A phenylalanine on a helix of the target, a protein-tyrosine-phosphatase from Bacillota, lay in the middle of this site, its aromatic ring surrounded by a leucine and several charged side chains. A minibinder of 88 residues faced it with two helices. Every structure and binding outcome here came from computation, and nothing was measured.

Target sequence: MIDIHSHILPGVDDGAKDAEVARRMAERYREAGVAEVVCTPHMDAEHRDPAPLKEAFAAFQESMRSVPVRFYLGSEIYYYPGMADDLAAGKLLPFGGSRTVLVEFSTRQETEIADIVYDLGVAGYRPIVAHIERYWYLKKEDYFLIRESGGRIQINAGAFAHEHTAKTAMFLLKQKLVDAIASDAHDDVRRPVDFALAQKTVRRKFPRQYKALFESDFRTFTEDN

Starting binder: MSRSRRFRRRRRRRNFLRLRELAKEEYEAEKEAFKAIKKVLKKAKKKADDEDKEELEEQIEEVDDEIEDLKDNYEDVKEILSKLIKQA

Computed backbone of the complex, before any changes:
């Protein structure tokens, strides 16, 4: 089982405040049976220097050497028009140096996500749309168009706990449009590592998808097809 | 419109046409699988005592509900894909 969306790196974004919080989050992953985690700190047009994140990741990996979880470095990139050029220049962090990128979009301003996903694909990247259930302006047709444009779709495990986002998550599962369910964890209290409701829901309602969604690995997301 | 934009639109239309046909084939196959399960349950019900007959009737009703859900989902998907084909 892999979590592809986690703000566990301490002291680098709005996620884990310090090493103590990061350690508690890592223990939660171990208890949940998660074998692999992609650390995805925020990056954007104003925060496009990978060096501090690489340094934080190296220290974090050393501190976690006794924890039976493999950690990879990526980022959650808030889309901006120069993103593909900055990726090519090595200023942003794909998943483990691969072509796979986790991309976040505006939740307020309507955004042509399918066109952006297509353009990132043309530039040689494999975009995953972060927490797609948060983009209130998307219509049902847009999810099919994003997939057709080369985008993969991630929903938050927490989406099942709220009526509106649960409705979107259930629709996406019913249409087999979900590529990943991830925690988007930020701490051990308010936004913790928690897959229980999502696992229960998928096991009961979509049992044939359970293995693909909860027994995938890093290569599932980073391997060329 | 550029050559690559026309190619993208033709590919997109082709892909959605294929998805609509696949959705129809999947619906028909799953419906037939549930109908086969229903036939097995009806045969078992004929041989069952009164207590088991009631349980088997409930299971048959659940299969009928599944078939209706399959139909509703297929009609929704067909409508969505038809819109996308027209837009392409």
């Amino acid at each position: 089982m892999i979590d592809i969306h986690s703000h566990i790196l301490p002291g680098v974004d709005d996620g884990a405040k310090d090493a103590e919080v990061a350690r508690r989050m890592a223990e939660r992953y171990r208890e949940a049976g998660v074998a692999e985690v992609v650390c995805t700190p925020h990056m954007d047009a104003e925060h496009r220097d990978p060096a501090p994140l690489k340094e934080a990741f190296a220290a974090f990996q050393e501190s976690m050497r006794s924890v039976p979880v493999r950690f990879y470095l990526g980022s959650e990139i808030y889309y901006y028009p120069g993103m593909a050029d900055d990726l090519a220049a090595g200023k942003l962090l794909p998943f483990g140096g691969s072509r796979t990128v986790l991309v976040e979009f505006s939740t307020r301003q309507e955004t042509e996500i399918a066109d952006i996903v297509y353009d990132l694909g043309v530039a040689g990247y494999r975009p995953i749309v972060a927490h797609i259930e948060r983009y209130w302006y998307l219509k049902k047709e847009d999810y099919f168009l994003i997939r057709e444009s080369g985008g993969r779709i991630q929903i938050n495990a927490g989406a099942f706990a709220h009526e509106h986002t649960a409705k979107t998550a259930m629709f996406l599962l019913k249409q087999k449009l979900v590529d990943a369910i991830a925690s988007d964890a930020h701490d051990d209290v308010r936004r913790p590592v928690d897959f229980a409701l999502a696992q229960k829901t998928v096991r009961r309602k979509f049992p044939r998808q359970y293995k693909a969604l909860f027994e995938s690995d890093f290569r599932t997301f980073t391997e060329d097809n | 419109m550029s050559r690559s934009r026309r190619f993208r639109r033709r590919r997109r239309r082709r892909n959605f046409l294929r998805l609509r046909e696949l959705a129809k084939e999947e619906y028909e196959a799953e419906k037939e699988a549930f109908k086969a399960i229903k036939k097995v349950l009806k045969k078992a019900k004929k041989k069952a005592d009164d207590e088991d007959k009631e349980e088997l009737e409930e299971q048959i009703e659940e299969v009928d509900d599944e078939i209706e859900d399959l139909k509703d989902n297929y009609e929704d998907v067909k409508e969505i894909l038809s819109k996308l084909i027209k837009q392409a």

The ring was target F144, initially met by binder F16 on helix 1 and I80, L81 and L84 on helix 2. Binder R8, R12 and K83 formed salt bridges with target D115, E148 and E141, respectively. Each variant was compared with the reference, meaning the best design up to that point.

The binder with L19→M and E26→D, both on helix 1, was predicted to bind about as avidly as the reference. Methionine reached target R147 and E148, where leucine had no steady contact, and aspartate turned a marginal contact with target K176 into a salt bridge. Helix 2 both gained and lost contacts, perhaps offsetting this. Neither mutation was kept.

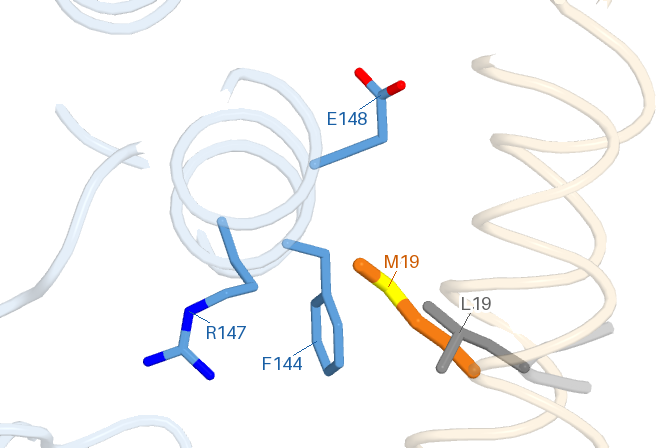
L19→M near target F144, R147 and E148, with the old side chain gray, the new one orange and target residues blue. Each close-up shows one of several predicted models, with close polar atoms joined by dashes; the text counts only contacts that most of the models share.

Together, R8→K and E30→Y on helix 1 sharply lowered predicted affinity. Lysine retained arginine's salt bridge to target D115 and its contact with Y118. Tyrosine lay against target R208 and hydrogen-bonded to it, where glutamate had only grazed it. These contacts did not explain the loss, and the pair was dropped.

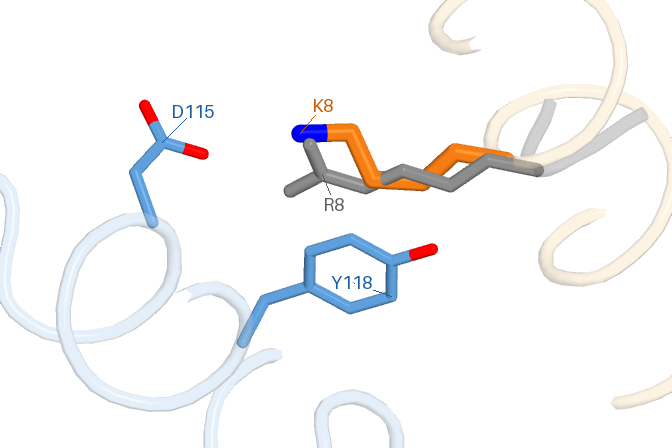
R8→K beside target D115 and Y118.

In the N15→S, L84→K variant, the modelled interaction was greatly weakened. The shorter serine still touched target E148 but lost asparagine's hydrogen bond. Lysine gained a salt bridge to target E141 while giving up leucine's contact with F144. The binder shifted, separating its R12 from E148, so the new charge pair apparently could not repay the disruption. Both mutations were discarded.

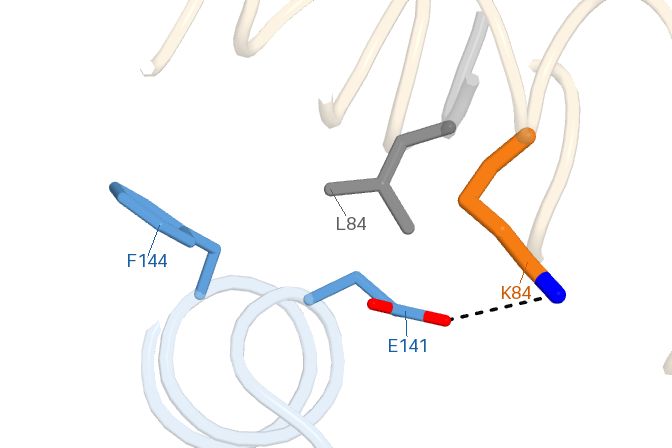
L84→K beside target E141 and F144.

The R3→E, V77→A variant was expected to show stronger binding than the reference. Position 3 on helix 1 had no steady target contact in either form, and position 77 on helix 2 only brushed target Q175. Binder N73's hydrogen bond to Q175 now involved the backbone. A smaller residue at 77 may have let the helix settle, though the contacts offered little explanation. This became the reference.

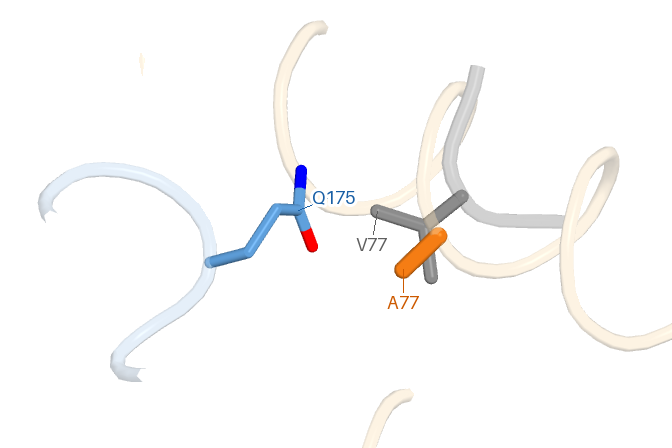
V77→A near target Q175.

The binder with R12→Q, E30→M and K83→R was predicted to bind far less avidly, and it could not be placed reliably on the target. In the reference, R12 had lain along target L145, paired with E148 and hydrogen-bonded to S149. Binder E30 had bridged to target K176 and R208, and K83 to E141. Neutralizing positions 12 and 30 was a plausible cause, and the reference stood.

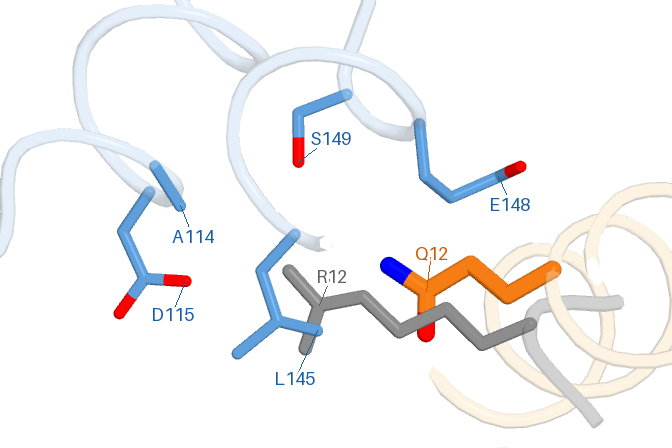
R12→Q with target A114, D115, L145, E148 and S149.

Combining R8→M, L81→R and L84→R also cut predicted affinity steeply and left the binding orientation uncertain. Methionine could not reproduce R8's salt bridge to target D115, while the arginines replaced leucines that had covered target F144 and, at position 84, E141 and L145 too. Charge probably suited that nonpolar patch poorly, although no single mutation could be blamed. None was retained.

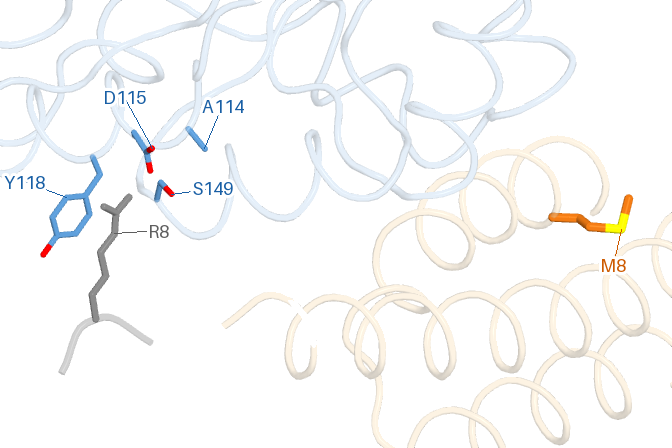
R8→M with target A114, D115, Y118 and S149, the variant laid onto the earlier design's pose.

With F16→L, A33→E and F34→Y, all on helix 1, the computed interaction was strengthened. Leucine kept phenylalanine's contact with target E148 but no longer reached F144 or L145. Glutamate formed a salt bridge with target R208 where alanine had no steady partner, and position 34 stayed at the fringe of that arginine. Binder L19 now met target R147 and E148, and N15 hydrogen-bonded to the E148 backbone. The added charge pair, a closer fit, or both may have helped. All three mutations were carried forward.

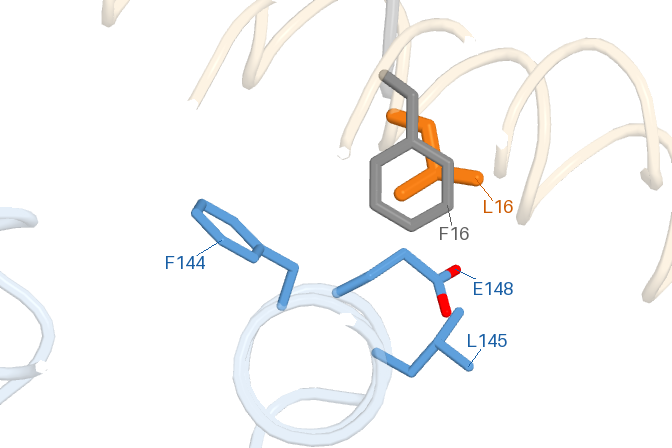
F16→L near target F144, L145 and E148.

The A29→Q, E66→Y variant was expected to bind on par with this new reference. Neither original residue had a lasting target contact. Glutamine on helix 1 just reached target R208, and tyrosine on helix 2 skimmed K205, presumably too lightly to matter. The reference was unchanged.

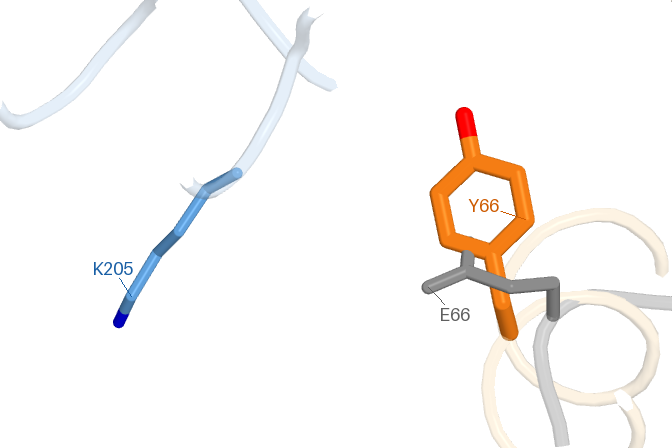
E66→Y near target K205.

The binder with R12→E, E30→D and L81→R was predicted to bind much less avidly. Glutamate at 12 still touched target L145 but lost E148, whose charge it now shared. Aspartate at 30 formed salt bridges with target K176 and R208, and arginine at 81 remained against F144. Binder N15 and L19 also lost contacts with target E148 and R147. The charge reversal seemed the likeliest culprit, and the variant was set aside.

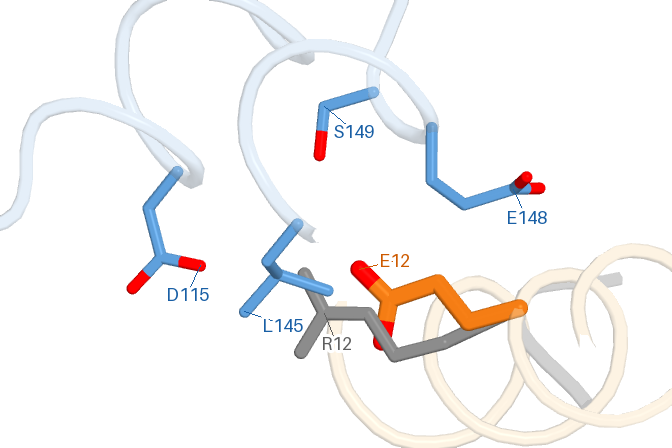
R12→E with target D115, L145, E148 and S149.

Pairing L19→I with L84→M lowered predicted affinity. Isoleucine, branched close to the backbone, kept target E148 but lost R147. Methionine added target F144 to leucine's contacts with E141 and L145. However, binder N15 lost its hydrogen bond to the E148 backbone and K83 its salt bridge to E141, which may have outweighed the extra packing. Both leucines stayed.

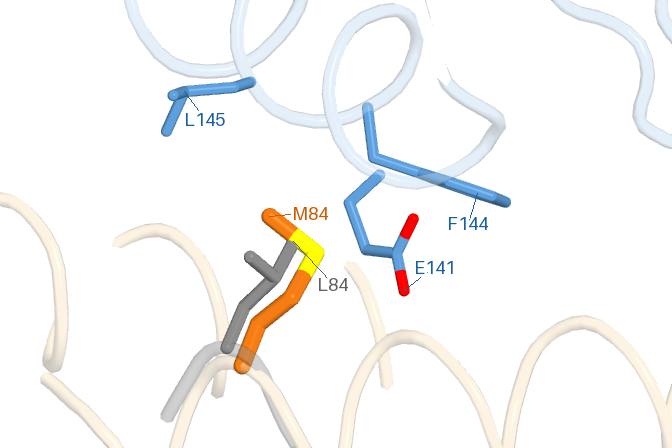
L84→M beside target E141, F144 and L145.

In the R8→Y, E26→D variant, the modelled interaction was weakened. Tyrosine still rested against target Y118 but offered D115 a neutral hydrogen bond in place of a salt bridge. Position 26 remained marginal to target K176 with either acid. The lost charge pair was a reasonable explanation, and neither mutation was adopted.

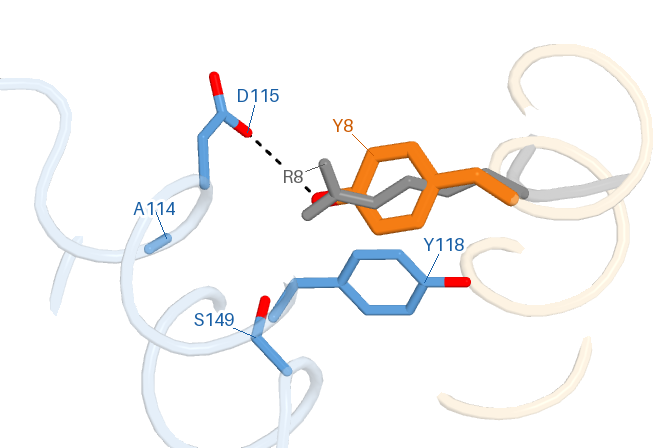
R8→Y with target A114, D115, Y118 and S149.

The R12→K, L81→F, L84→M variant was expected to show far weaker binding. Lysine kept target L145 but, despite its charge, no longer paired with E148. Phenylalanine met target F144 as leucine had, while methionine held E141 and lost L145. The binder moved, pulling its R8 away from target D115 and Y118. Arginine's reach at 12 may have helped fix the orientation, though the helix 2 mutations could also have disturbed it. The reference remained.

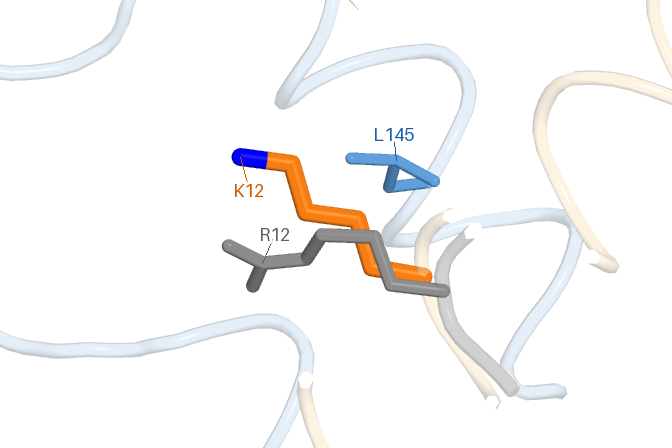
R12→K beside target L145, with the old binder laid onto the new pose.

The binder with E30→F and L81→M was predicted to bind less avidly. Phenylalanine stayed against target R208 but could not form glutamate's salt bridge to K176, which binder E26 took over. Methionine preserved the contact with target F144, while binder L19 lost R147. This basic edge of the site probably preferred an acid at 30. The pair was not kept.

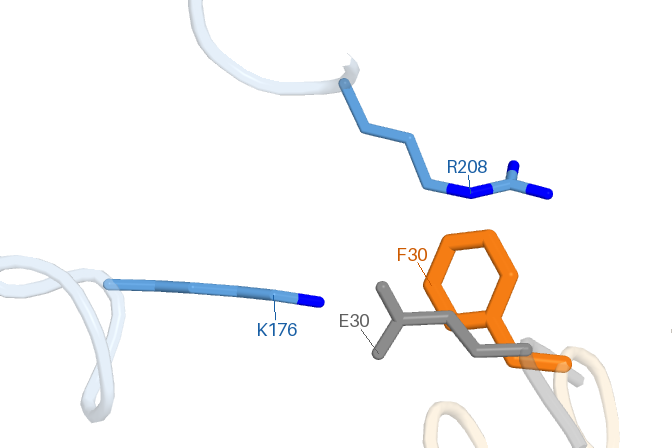
E30→F near target K176 and R208.

Introducing L19→M with A29→Q raised predicted affinity. The longer, flexible methionine kept leucine's contacts with target R147 and E148 and extended to F144, while position 29 had no steady partner before or after. Each mutation had appeared earlier in a variant with unchanged predicted binding. Methionine may now have used room left by F16→L, although its effect was never isolated. This became the reference.

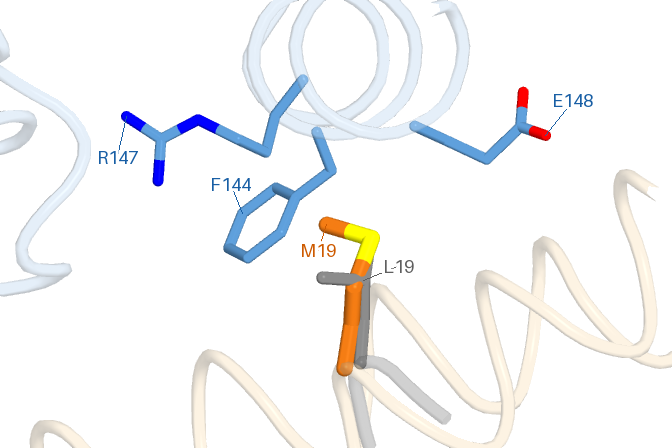
L19→M beside target F144, R147 and E148.

In the Y34→R, N73→V, L81→W variant, the computed interaction was severely weakened. Arginine brought positive charge close to target R208, which tyrosine had merely grazed. Valine retained asparagine's contact with target K174 and the backbone hydrogen bond to Q175. Tryptophan still met target F144, but binder M19 lost both F144 and R147. Repulsion and crowding were each plausible, and all three mutations were dropped.

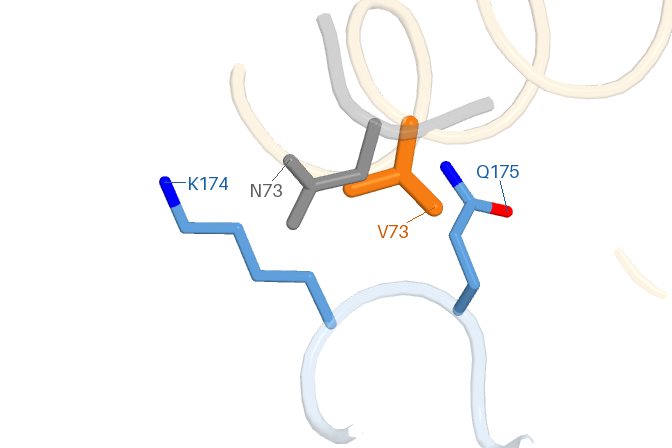
N73→V beside target K174 and Q175.

The D76→E, K83→R variant, altered only on helix 2, was expected to bind on par with the reference. Aspartate had hardly reached target Q175, whereas the longer glutamate paired with K140 and touched F171. Arginine preserved lysine's salt bridge to target E141. The added contacts brought no evident benefit, and the reference stood.

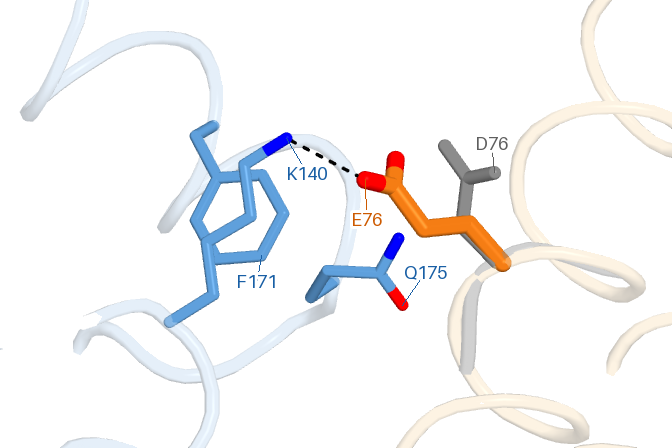
D76→E with target K140, F171 and Q175.

The best design overall therefore carried R3→E, F16→L, L19→M, A29→Q, A33→E, F34→Y and V77→A. It was predicted to bind far better than the starting binder, with a confidently modelled interface.

Final binder: MSESRRFRRRRRRRNLLRMRELAKEEYEQEKEEYKAIKKVLKKAKKKADDEDKEELEEQIEEVDDEIEDLKDNYEDAKEILSKLIKQA

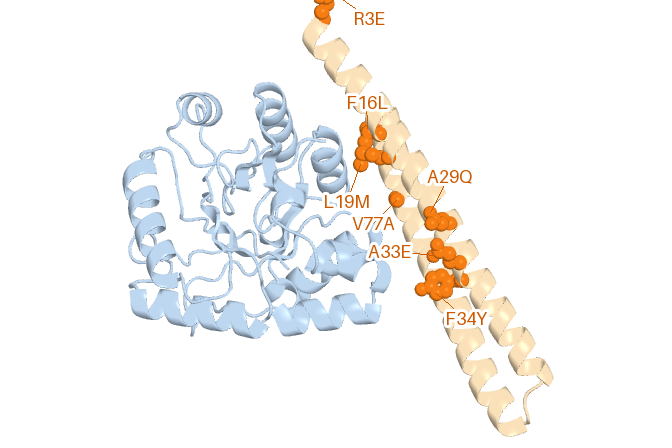
The whole final complex, with the target pale blue, the binder pale orange and side chains that differ from the start as orange spheres.

For this target, the predictions favored a nonpolar center flanked by complementary charges, though mutations always came in groups and individual preferences remained inferences. Around target F144, they favored binder M19, a small A77 and aliphatic I80, L81 and L84, with L16 nearby against target E148. On the acidic side, they favored arginines at binder positions 8 and 12 for target D115 and E148, a hydrogen-bonding N15, and lysine or arginine at 83 for target E141. On the basic side, they favored acids at binder positions 26, 30 and 33 facing target K176 and R208, while binder N73 met K174 and Q175.

The predictions disfavored variants that replaced R8 or R12, even with lysine, removed the acid at 30, put charged or bulky aromatic residues at 81, charged position 84, or brought positive charge near target R208. Added contacts at the rim did not reliably help, least of all when the fit around target F144 and E148 was disturbed.